Scientist: How does an antibody grip a surface where charged arginines sit among greasy side chains? Our target is a bacterial BLUF domain-containing protein.

Target sequence: MRTIYQSTDDLGHTLRALKMTKEGHNDPVYMGLVIQDREVLFRTRENSSRDFVLQKIKEFVAGNATSLVSQPA

Starting Fv: VH: EVQLVESGAEVKKPGSSVKVSCKASGGTSDDLAITWVRQAPGQGLEWVGGFSSVLDLVNYAQKFQGRVTITADESTSTAYMELTSLTSEDTAVYYCARGKGLLYVAFDPWGQGTLVTVSS VL: DIQLTQSPSSLSASVGDRVTITCQASQDIYFSLNWYQQKPGKAPNLLIYDTDTLQTGVPSRFRGSGSGTDFTFTISSLQPEDIATYYCQQSPGSRTTFGQGTRLEIK

A model of the two together, with the target as the first chain:
Amino acid sequence: MRTIYQSTDDLGHTLRALKMTKEGHNDPVYMGLVIQDREVLFRTRENSSRDFVLQKIKEFVAGNATSLVSQPA
Amino acid sequence: EVQLVESGAEVKKPGSSVKVSCKASGGTSDDLAITWVRQAPGQGLEWVGGFSSVLDLVNYAQKFQGRVTITADESTSTAYMELTSLTSEDTAVYYCARGKGLLYVAFDPWGQGTLVTVSS
Amino acid sequence: DIQLTQSPSSLSASVGDRVTITCQASQDIYFSLNWYQQKPGKAPNLLIYDTDTLQTGVPSRFRGSGSGTDFTFTISSLQPEDIATYYCQQSPGSRTTFGQGTRLEIK
């Protein structure tokens, strides 16, 4: 498992994408994470598309899905 | 293919501490994502805390904050859970489990469990 | 501080019956709900993760569904080896909790 993308914004959100290889499979899968203050605020499902997971974590931070505004602490 | 082997059962007195180990073997990755879950006799599952080497994160359930310390030795693929100030309410089987990729993902596989008995 | 409430707490059913267990979260957990089976004296065993994804090697009679706060676990045709306690578990972030468990018995 490897981090293939990481960016931290001015508000302390760390956007991270992980590349994983499933046991018995050659095709990689990806997972996106949003981290703040040592807590994971959001994660994606496993997905075969790197760009999809990156889009989802960026959308979460931007508030386009409104999940960030309603996120409990 | 990955196997988790925990340290043996322990009998402890109230006020003492216990440290349970969990060794991962059979994998090819240096990554370690281990969680700890306990189960008192006849009771349900209760999360204690966990560690992910990939994320460099350690988190504890609020109930155990201040009494539990979770550490890992990545060179030996071994995680440790230390619980202090034991009472009889801490009597339980303590499981370690590996996170599917990450600490907060589903857990597979699980260790065999370590019975910790706290009695005077 | 997310609470999971399973229903029912226990049930009895006959071999071949359809069994349904629900799990309700105290807040939106999106898709991050998993199901485990535990037999007496053994560690829990992962059946379903991320709402509806079947773990490798798990029989197809086990299914999961739901979203948000309301999740369902179904056994389409109960088998004798399915006697166990079933737990839901949530992990939408860096913390996790388990439901209280549902004890399933065969009539």
């Amino acid at each position: 498992m490897r981090t293939i993308y990481q960016s931290t914004d001015d508000l302390g959100h760390t956007l991270r994408a992980l590349k994983m290889t499933k046991e018995g499979h050659n095709d990689p899968v990806y997972m996106g994470l949003v981290i703040q203050d040592r807590e994971v605020l959001f994660r994606t499902r496993e997905n075969s598309s790197r760009d999809f997971v990156l889009q989802k974590i960026k959308e979460f931070v931007a508030g386009n899905a409104t999940s960030l505004v309603s996120q409990p602490a | 293919e990955v196997q988790l082997v925990e340290s043996g059962a322990e009998v402890k007195k109230p006020g003492s501490s216990v440290k349970v180990s969990c060794k991962a073997s059979g994998g090819t990755s240096d990554d370690l994502a281990i969680t700890w879950v306990r189960q008192a006799p006849g009771q349900g599952l209760e999360w204690v805390g966990g560690f992910s080497s990939v994320l460099d994160l350690v988190n504890y359930a609020q109930k155990f904050q201040g009494r539990v310390t979770i550490t890992a030795d990545e060179s030996t693929s071994t995680a440790y859970m230390e619980l202090t100030s034991l009472t009889s309410e801490d009597t339980a089987v303590y499981y370690c489990a590996r996170g599917k990729g990450l600490l907060y993902v589903a857990f597979d596989p699980w260790g065999q469990g370590t019975l910790v008995t706290v009695s005077s | 501080d997310i609470q999971l409430t399973q229903s029912p707490s226990s049930l009895s059913a006959s071999v071949g019956d359809r069994v349904t267990i629900t799990c309700q979260a105290s807040q939106d957990i999106y898709f991050s709900l998993n199901w485990y089976q535990q037999k007496p004296g053994k560690a829990p065993n992962l059946l379903i993760y991320d709402t509806d994804t079947l773990q490798t090697g798990v029989p197809s009679r086990f299914r999961g569904s739901g979203s948000g706060t309301d999740f369902t676990f179904t056994i389409s045709s109960l088998q004798p080896e399915d006697i166990a306690t079933y737990y839901c578990q949530q992990s939408p972030g860096s913390r996790t909790t388990f439901g209280q468990g549902t004890r399933l018995e065969i009539k």

Colleague: It must pair the charges while covering the hydrophobic patches. The structures are models, and every effect on binding is an estimate untested by experiment. Numbering runs sequentially along the heavy chain (HC), light chain (LC) and target.

Scientist: Does HC p.Asp56Leu + LC p.Asp50Leu weaken the interaction?

Colleague: Yes, it is predicted to weaken greatly, and no reliable pose emerges. HC Asp56 has no stable contact to lose, but LC Asp50, in CDR-L2, forms a salt bridge with target Arg43 and hydrogen-bonds through its backbone to Arg45. Leucine cannot balance arginine's charge, a plausible cause.

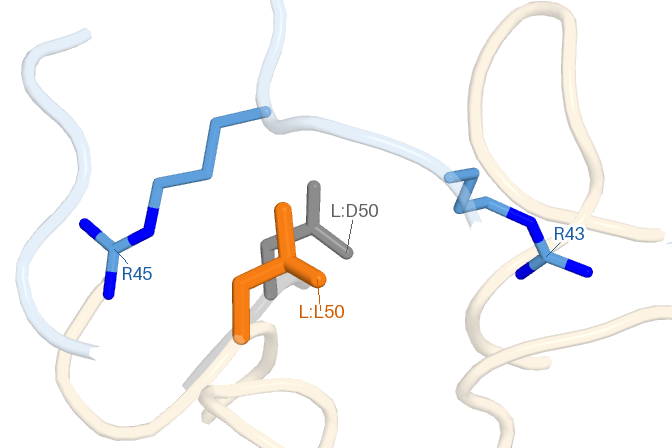
LC p.Asp50Leu beside target Arg43 and Arg45, with the old side chain gray, the new one orange and target residues blue. Dashes in these pictures mark polar contacts in a single prediction; a bond that most other predictions lack is treated as absent in the text.

Scientist: Characterise the effect of HC p.Asp56Trp + LC p.Asp50His.

Colleague: Strongly unfavourable in the prediction, again without a trustworthy pose. Histidine is polar but offers target Arg43 no negative charge, though the bulky tryptophan may also contribute.

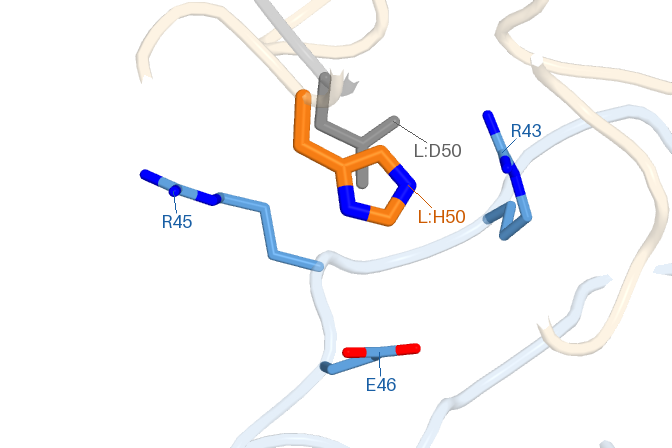
LC p.Asp50His with target Arg43, Arg45 and Glu46.

Scientist: Can you tell me whether HC p.Leu55Gln + LC p.Ser91Tyr damages the interface?

Colleague: Yes, modelled binding suffers badly. In CDR-H2, Leu55 lies against target Arg16 and Leu33, whereas polar glutamine finds no lasting partner. In CDR-L3, Tyr91 rests on target Arg43 but loses serine's backbone hydrogen bond to it. The pose moves, breaking further bonds to target Arg16 and Arg43.

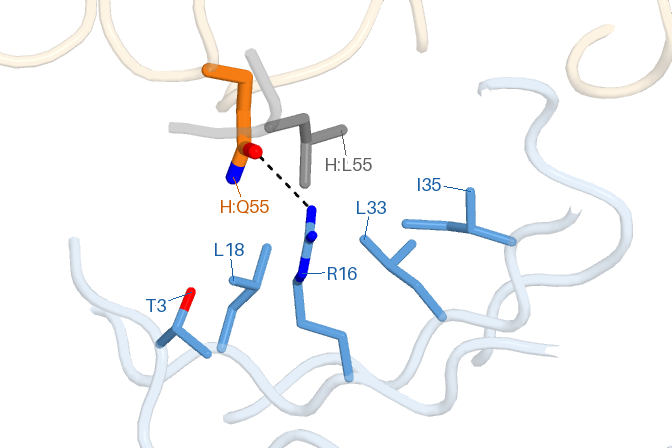
HC p.Leu55Gln among target Thr3, Arg16, Leu18, Leu33 and Ile35.

Scientist: Does HC p.Asn59Glu + LC p.Tyr49Met + LC p.Asp50Ile + LC p.Ser94Phe reduce affinity?

Colleague: Yes, predicted affinity falls sharply, with no dependable pose. Framework Tyr49 only grazes target Glu46, but the others matter more on paper. Asn59 and Ser94 hydrogen-bond to the target backbone at Arg38 and Val40, respectively, and Asp50 pairs with Arg43. Any of those losses could be responsible.

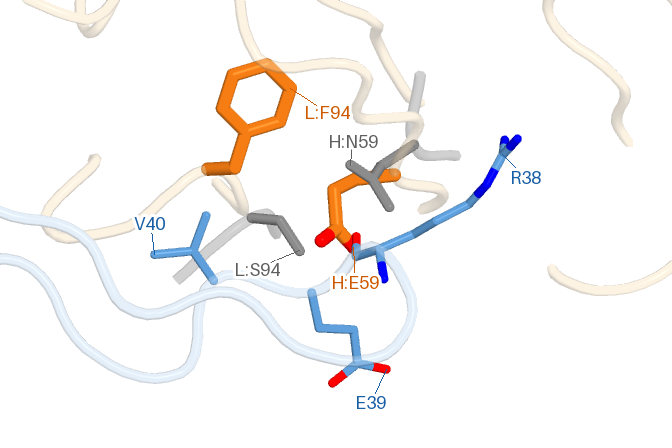
LC p.Ser94Phe and HC p.Asn59Glu near target Arg38, Glu39 and Val40.

Scientist: Does LC p.Phe31Gly weaken the interaction?

Colleague: No, the modelled interaction tightens, and this becomes the working design. Phe31, in CDR-L1, covers target Arg43, Thr44 and Arg45, while glycine holds no firm contact. However, LC Tyr30 now reaches target Phe60, LC Asp50 settles against Arg45, and the HC Asp56 backbone bonds to Arg38, although LC Ser94 loses its bond to Glu39. Removing the ring may let neighbouring loops seat better.

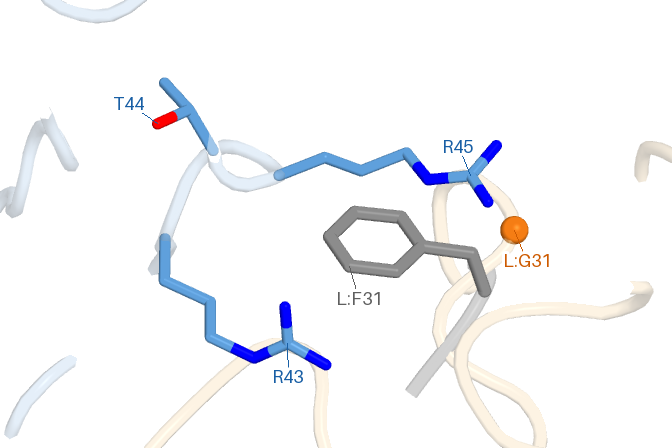
LC p.Phe31Gly beside target Arg43, Thr44 and Arg45.

Scientist: What is the effect of HC p.Leu57Ile + HC p.Leu102Gly?

Colleague: Favourable: predicted binding improves, so both are carried forward. Ile57 keeps leucine's contact with target Arg38 and adds Val40, perhaps because its branching fits better. HC Asp56 gains a salt bridge to target Arg38, while LC Tyr30 leaves Phe60. Position 102, in CDR-H3, has no persistent contact in either design, so each substitution's share is unclear.

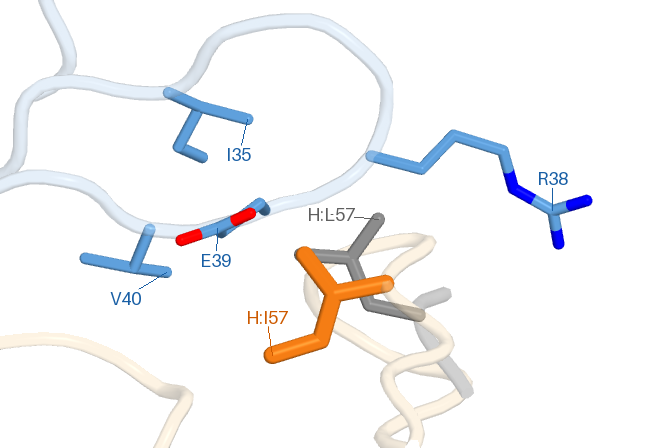
HC p.Leu57Ile with target Ile35, Arg38, Glu39 and Val40.

Scientist: Would you know whether HC p.Leu103Ala + LC p.Gly93Ser damages the interface?

Colleague: Yes, binding is expected to suffer. Leu103 nestles against target Met1 and Met31, whereas alanine only brushes Met31. Ser93 gains contact with target Leu41, apparently too little to offset the lost hydrophobic cover.

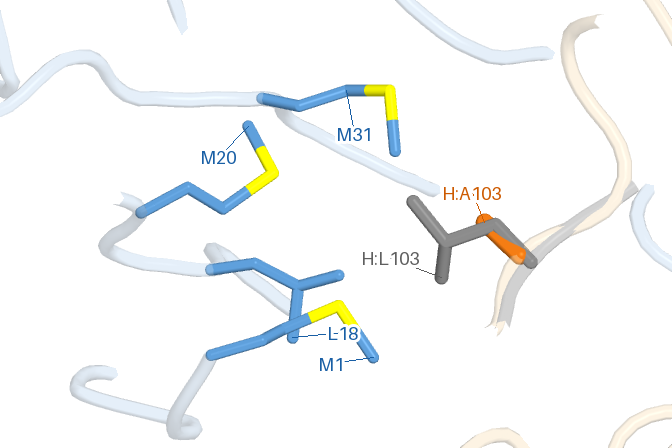
HC p.Leu103Ala among target Met1, Leu18, Met20 and Met31.

Scientist: Does HC p.Asn59Tyr + LC p.Gly31Ile + LC p.Asp50Glu + LC p.Ser94Tyr lower affinity?

Colleague: Yes, computed affinity drops steeply, and the pose changes. Tyr59 still bonds to the target Arg38 backbone, and Ile31 meets Arg45. Glu50 keeps the salt bridge to target Arg43 but loses its hold on Arg45, while Tyr94 forfeits the hydrogen bonds to Val40. Keeping the charge at LC 50 is not enough in this combination.

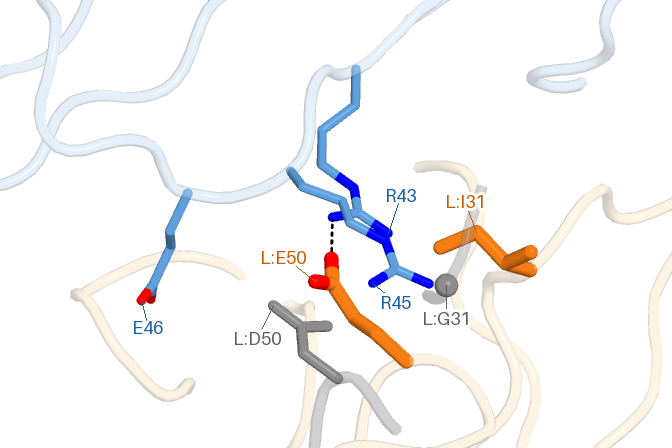
LC p.Asp50Glu and LC p.Gly31Ile near target Arg43, Arg45 and Glu46.

Scientist: Does LC p.Gly31Ile + LC p.Ser32Ile + LC p.Gly93Ser + LC p.Ser94Lys weaken the interaction?

Colleague: Yes, severely, in the model. Ile31 leans on target Arg45, Ile32 trades a hydrogen bond to Arg43 for packing, and Ser93 merely skims Val40. Lys94 loses serine's bonds to the target Val40 backbone, and HC Asn59 releases Arg38. This strand seems to need close hydrogen bonding more than added bulk.

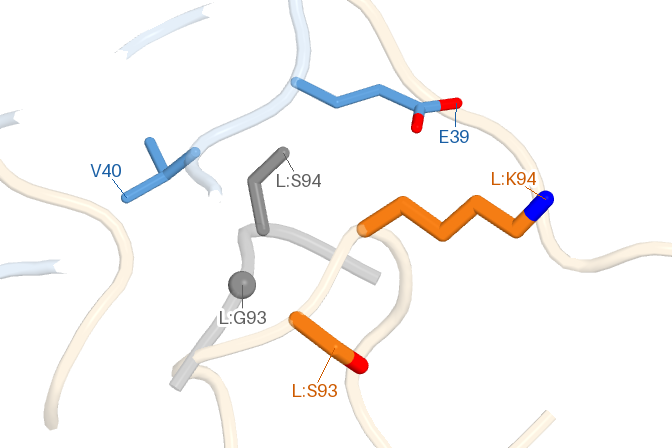
LC p.Ser94Lys and LC p.Gly93Ser near target Glu39 and Val40, with the old binder laid onto the new pose.

Scientist: Characterise the trial with HC p.Gly101Val + LC p.Gly93Ile.

Colleague: Very unfavourable for predicted binding. Val101 reaches target Met20, while Ile93, like glycine, hardly engages Val40 or Leu41. Despite some gains elsewhere, CDR-H2 loses contacts with target Leu33 and Val40 and its salt bridge to Arg38. The local contacts don't explain the drop.

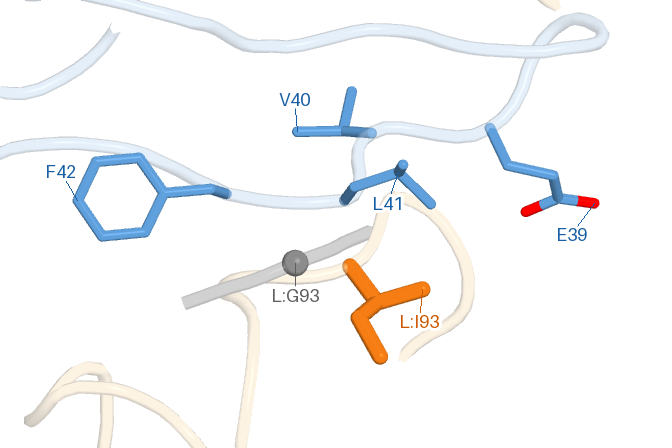
LC p.Gly93Ile beside target Glu39, Val40, Leu41 and Phe42.

Scientist: Can you say whether HC p.Leu103Phe + LC p.Asp50Thr + LC p.Asp52Lys + LC p.Gly93Ser damages the interface?

Colleague: Yes, expected binding suffers heavily, leaving no credible pose. The aspartates that pair with target Arg43 and Arg45 are both gone, and Lys52 would face a like charge. That is the likeliest cause, so the trial says little about Ser93 or about phenylalanine beside the target methionines.

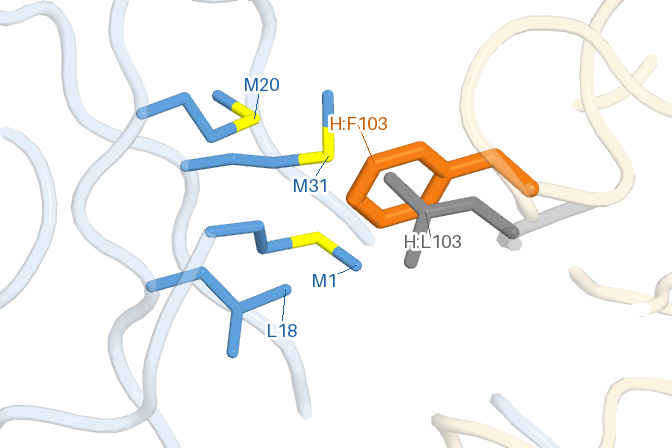
HC p.Leu103Phe with target Met1, Leu18, Met20 and Met31.

Scientist: Does LC p.Thr56Leu + LC p.Arg95Leu reduce affinity?

Colleague: No, predicted affinity stays about level, and the working design stands. Leu56 replaces a hydrogen bond to target Glu23 with packing. Arg95 only rests against target Glu39 in the working design, its starting salt bridge already gone, and leucine can do the same.

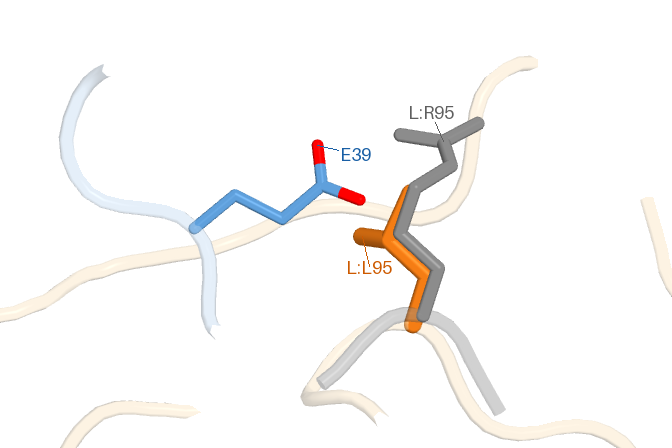
LC p.Arg95Leu next to target Glu39.

Scientist: Does HC p.Tyr104Phe weaken the interaction?

Colleague: No, the modelled interaction is essentially unaffected, and tyrosine stays. Phenylalanine lacks the hydroxyl and loses tyrosine's contacts with target Val40 and Arg43. Meanwhile LC Tyr30 regains target Phe60 and LC Thr53 bonds to Arg45, which may compensate.

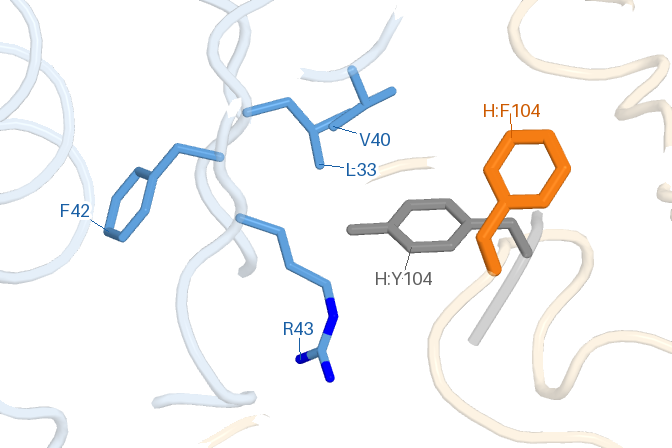
HC p.Tyr104Phe among target Leu33, Val40, Phe42 and Arg43.

Scientist: How would you characterise HC p.Leu55Phe + HC p.Asn59Asp + LC p.Asp52Glu + LC p.Pro92Trp?

Colleague: Highly unfavourable by prediction, with no convincing pose. Large rings replace Leu55, against target Leu33, and Pro92, whose backbone bonds to that of Arg43. Asp59 lacks the side-chain donor for the target Arg38 backbone, and Glu52 lengthens Arg45's partner. No single culprit can be identified.

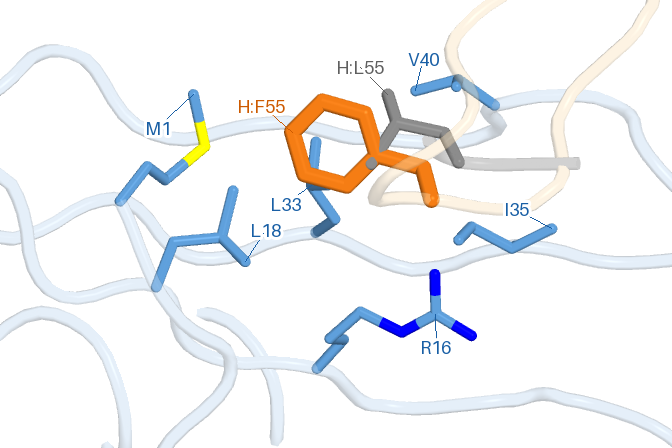
HC p.Leu55Phe with target Met1, Arg16, Leu18, Leu33, Ile35 and Val40.

Scientist: Could you tell me whether HC p.Gly101Pro + LC p.Ser32Ala + LC p.Pro92Leu + LC p.Thr96Ser damages the interface?

Colleague: No, it is predicted to benefit binding, and all four are kept. Pro101 fits against target Met1 and Met20. Leu92 preserves the backbone bond to target Arg43 and adds contact with Phe42. Ala32 gives up a hydrogen bond to target Arg43, and Ser96, like threonine, has no stable contact. The new hydrophobic packing may outweigh the losses, which include HC Asp56's salt bridge.

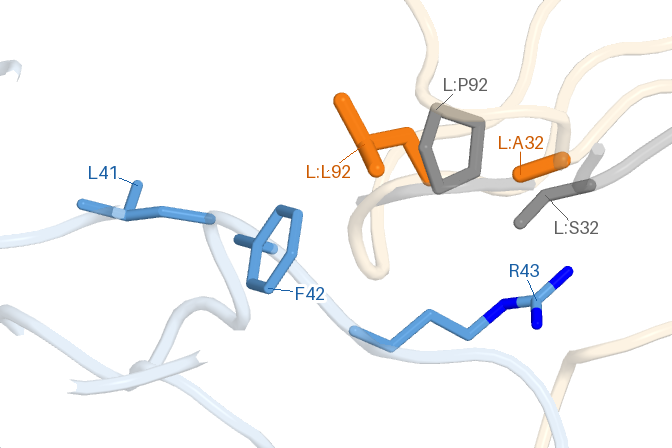
LC p.Pro92Leu and LC p.Ser32Ala beside target Leu41, Phe42 and Arg43.

Scientist: Which design is best overall?

Colleague: That one, whose predicted binding is far better than at the start. It carries HC p.Leu57Ile + HC p.Gly101Pro + HC p.Leu102Gly + LC p.Phe31Gly + LC p.Ser32Ala + LC p.Pro92Leu + LC p.Thr96Ser.

Final Fv: VH: EVQLVESGAEVKKPGSSVKVSCKASGGTSDDLAITWVRQAPGQGLEWVGGFSSVLDIVNYAQKFQGRVTITADESTSTAYMELTSLTSEDTAVYYCARGKPGLYVAFDPWGQGTLVTVSS VL: DIQLTQSPSSLSASVGDRVTITCQASQDIYGALNWYQQKPGKAPNLLIYDTDTLQTGVPSRFRGSGSGTDFTFTISSLQPEDIATYYCQQSLGSRSTFGQGTRLEIK

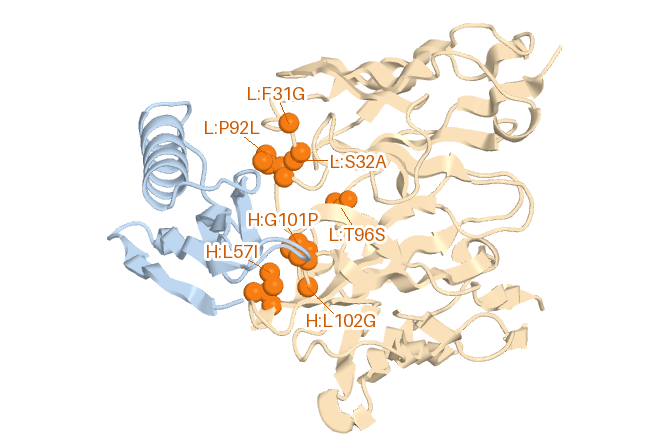
The whole final complex, with the target pale blue, the binder pale orange and side chains differing from the start as orange spheres.

Scientist: So what does this target want from a binder?

Colleague: The predictions favour aspartates at LC 50 and 52 for target Arg43 and Arg45, with LC Ser94 and HC Asn59 hydrogen-bonding to the target backbone at Val40 and Arg38. They favour moderately sized hydrophobic residues around these: HC Leu55 on target Leu33, HC Ile57 along Arg38, HC Pro101 and Leu103 on the methionine-rich patch, and LC Leu92 on Phe42. LC 31 does better as glycine than phenylalanine, while LC 56 and 95 and HC 104 tolerate the changes tried.

They argue against replacing LC Asp50, shrinking HC Leu103, or enlarging LC 91, 93 or 94, although those warnings all come from combined substitutions.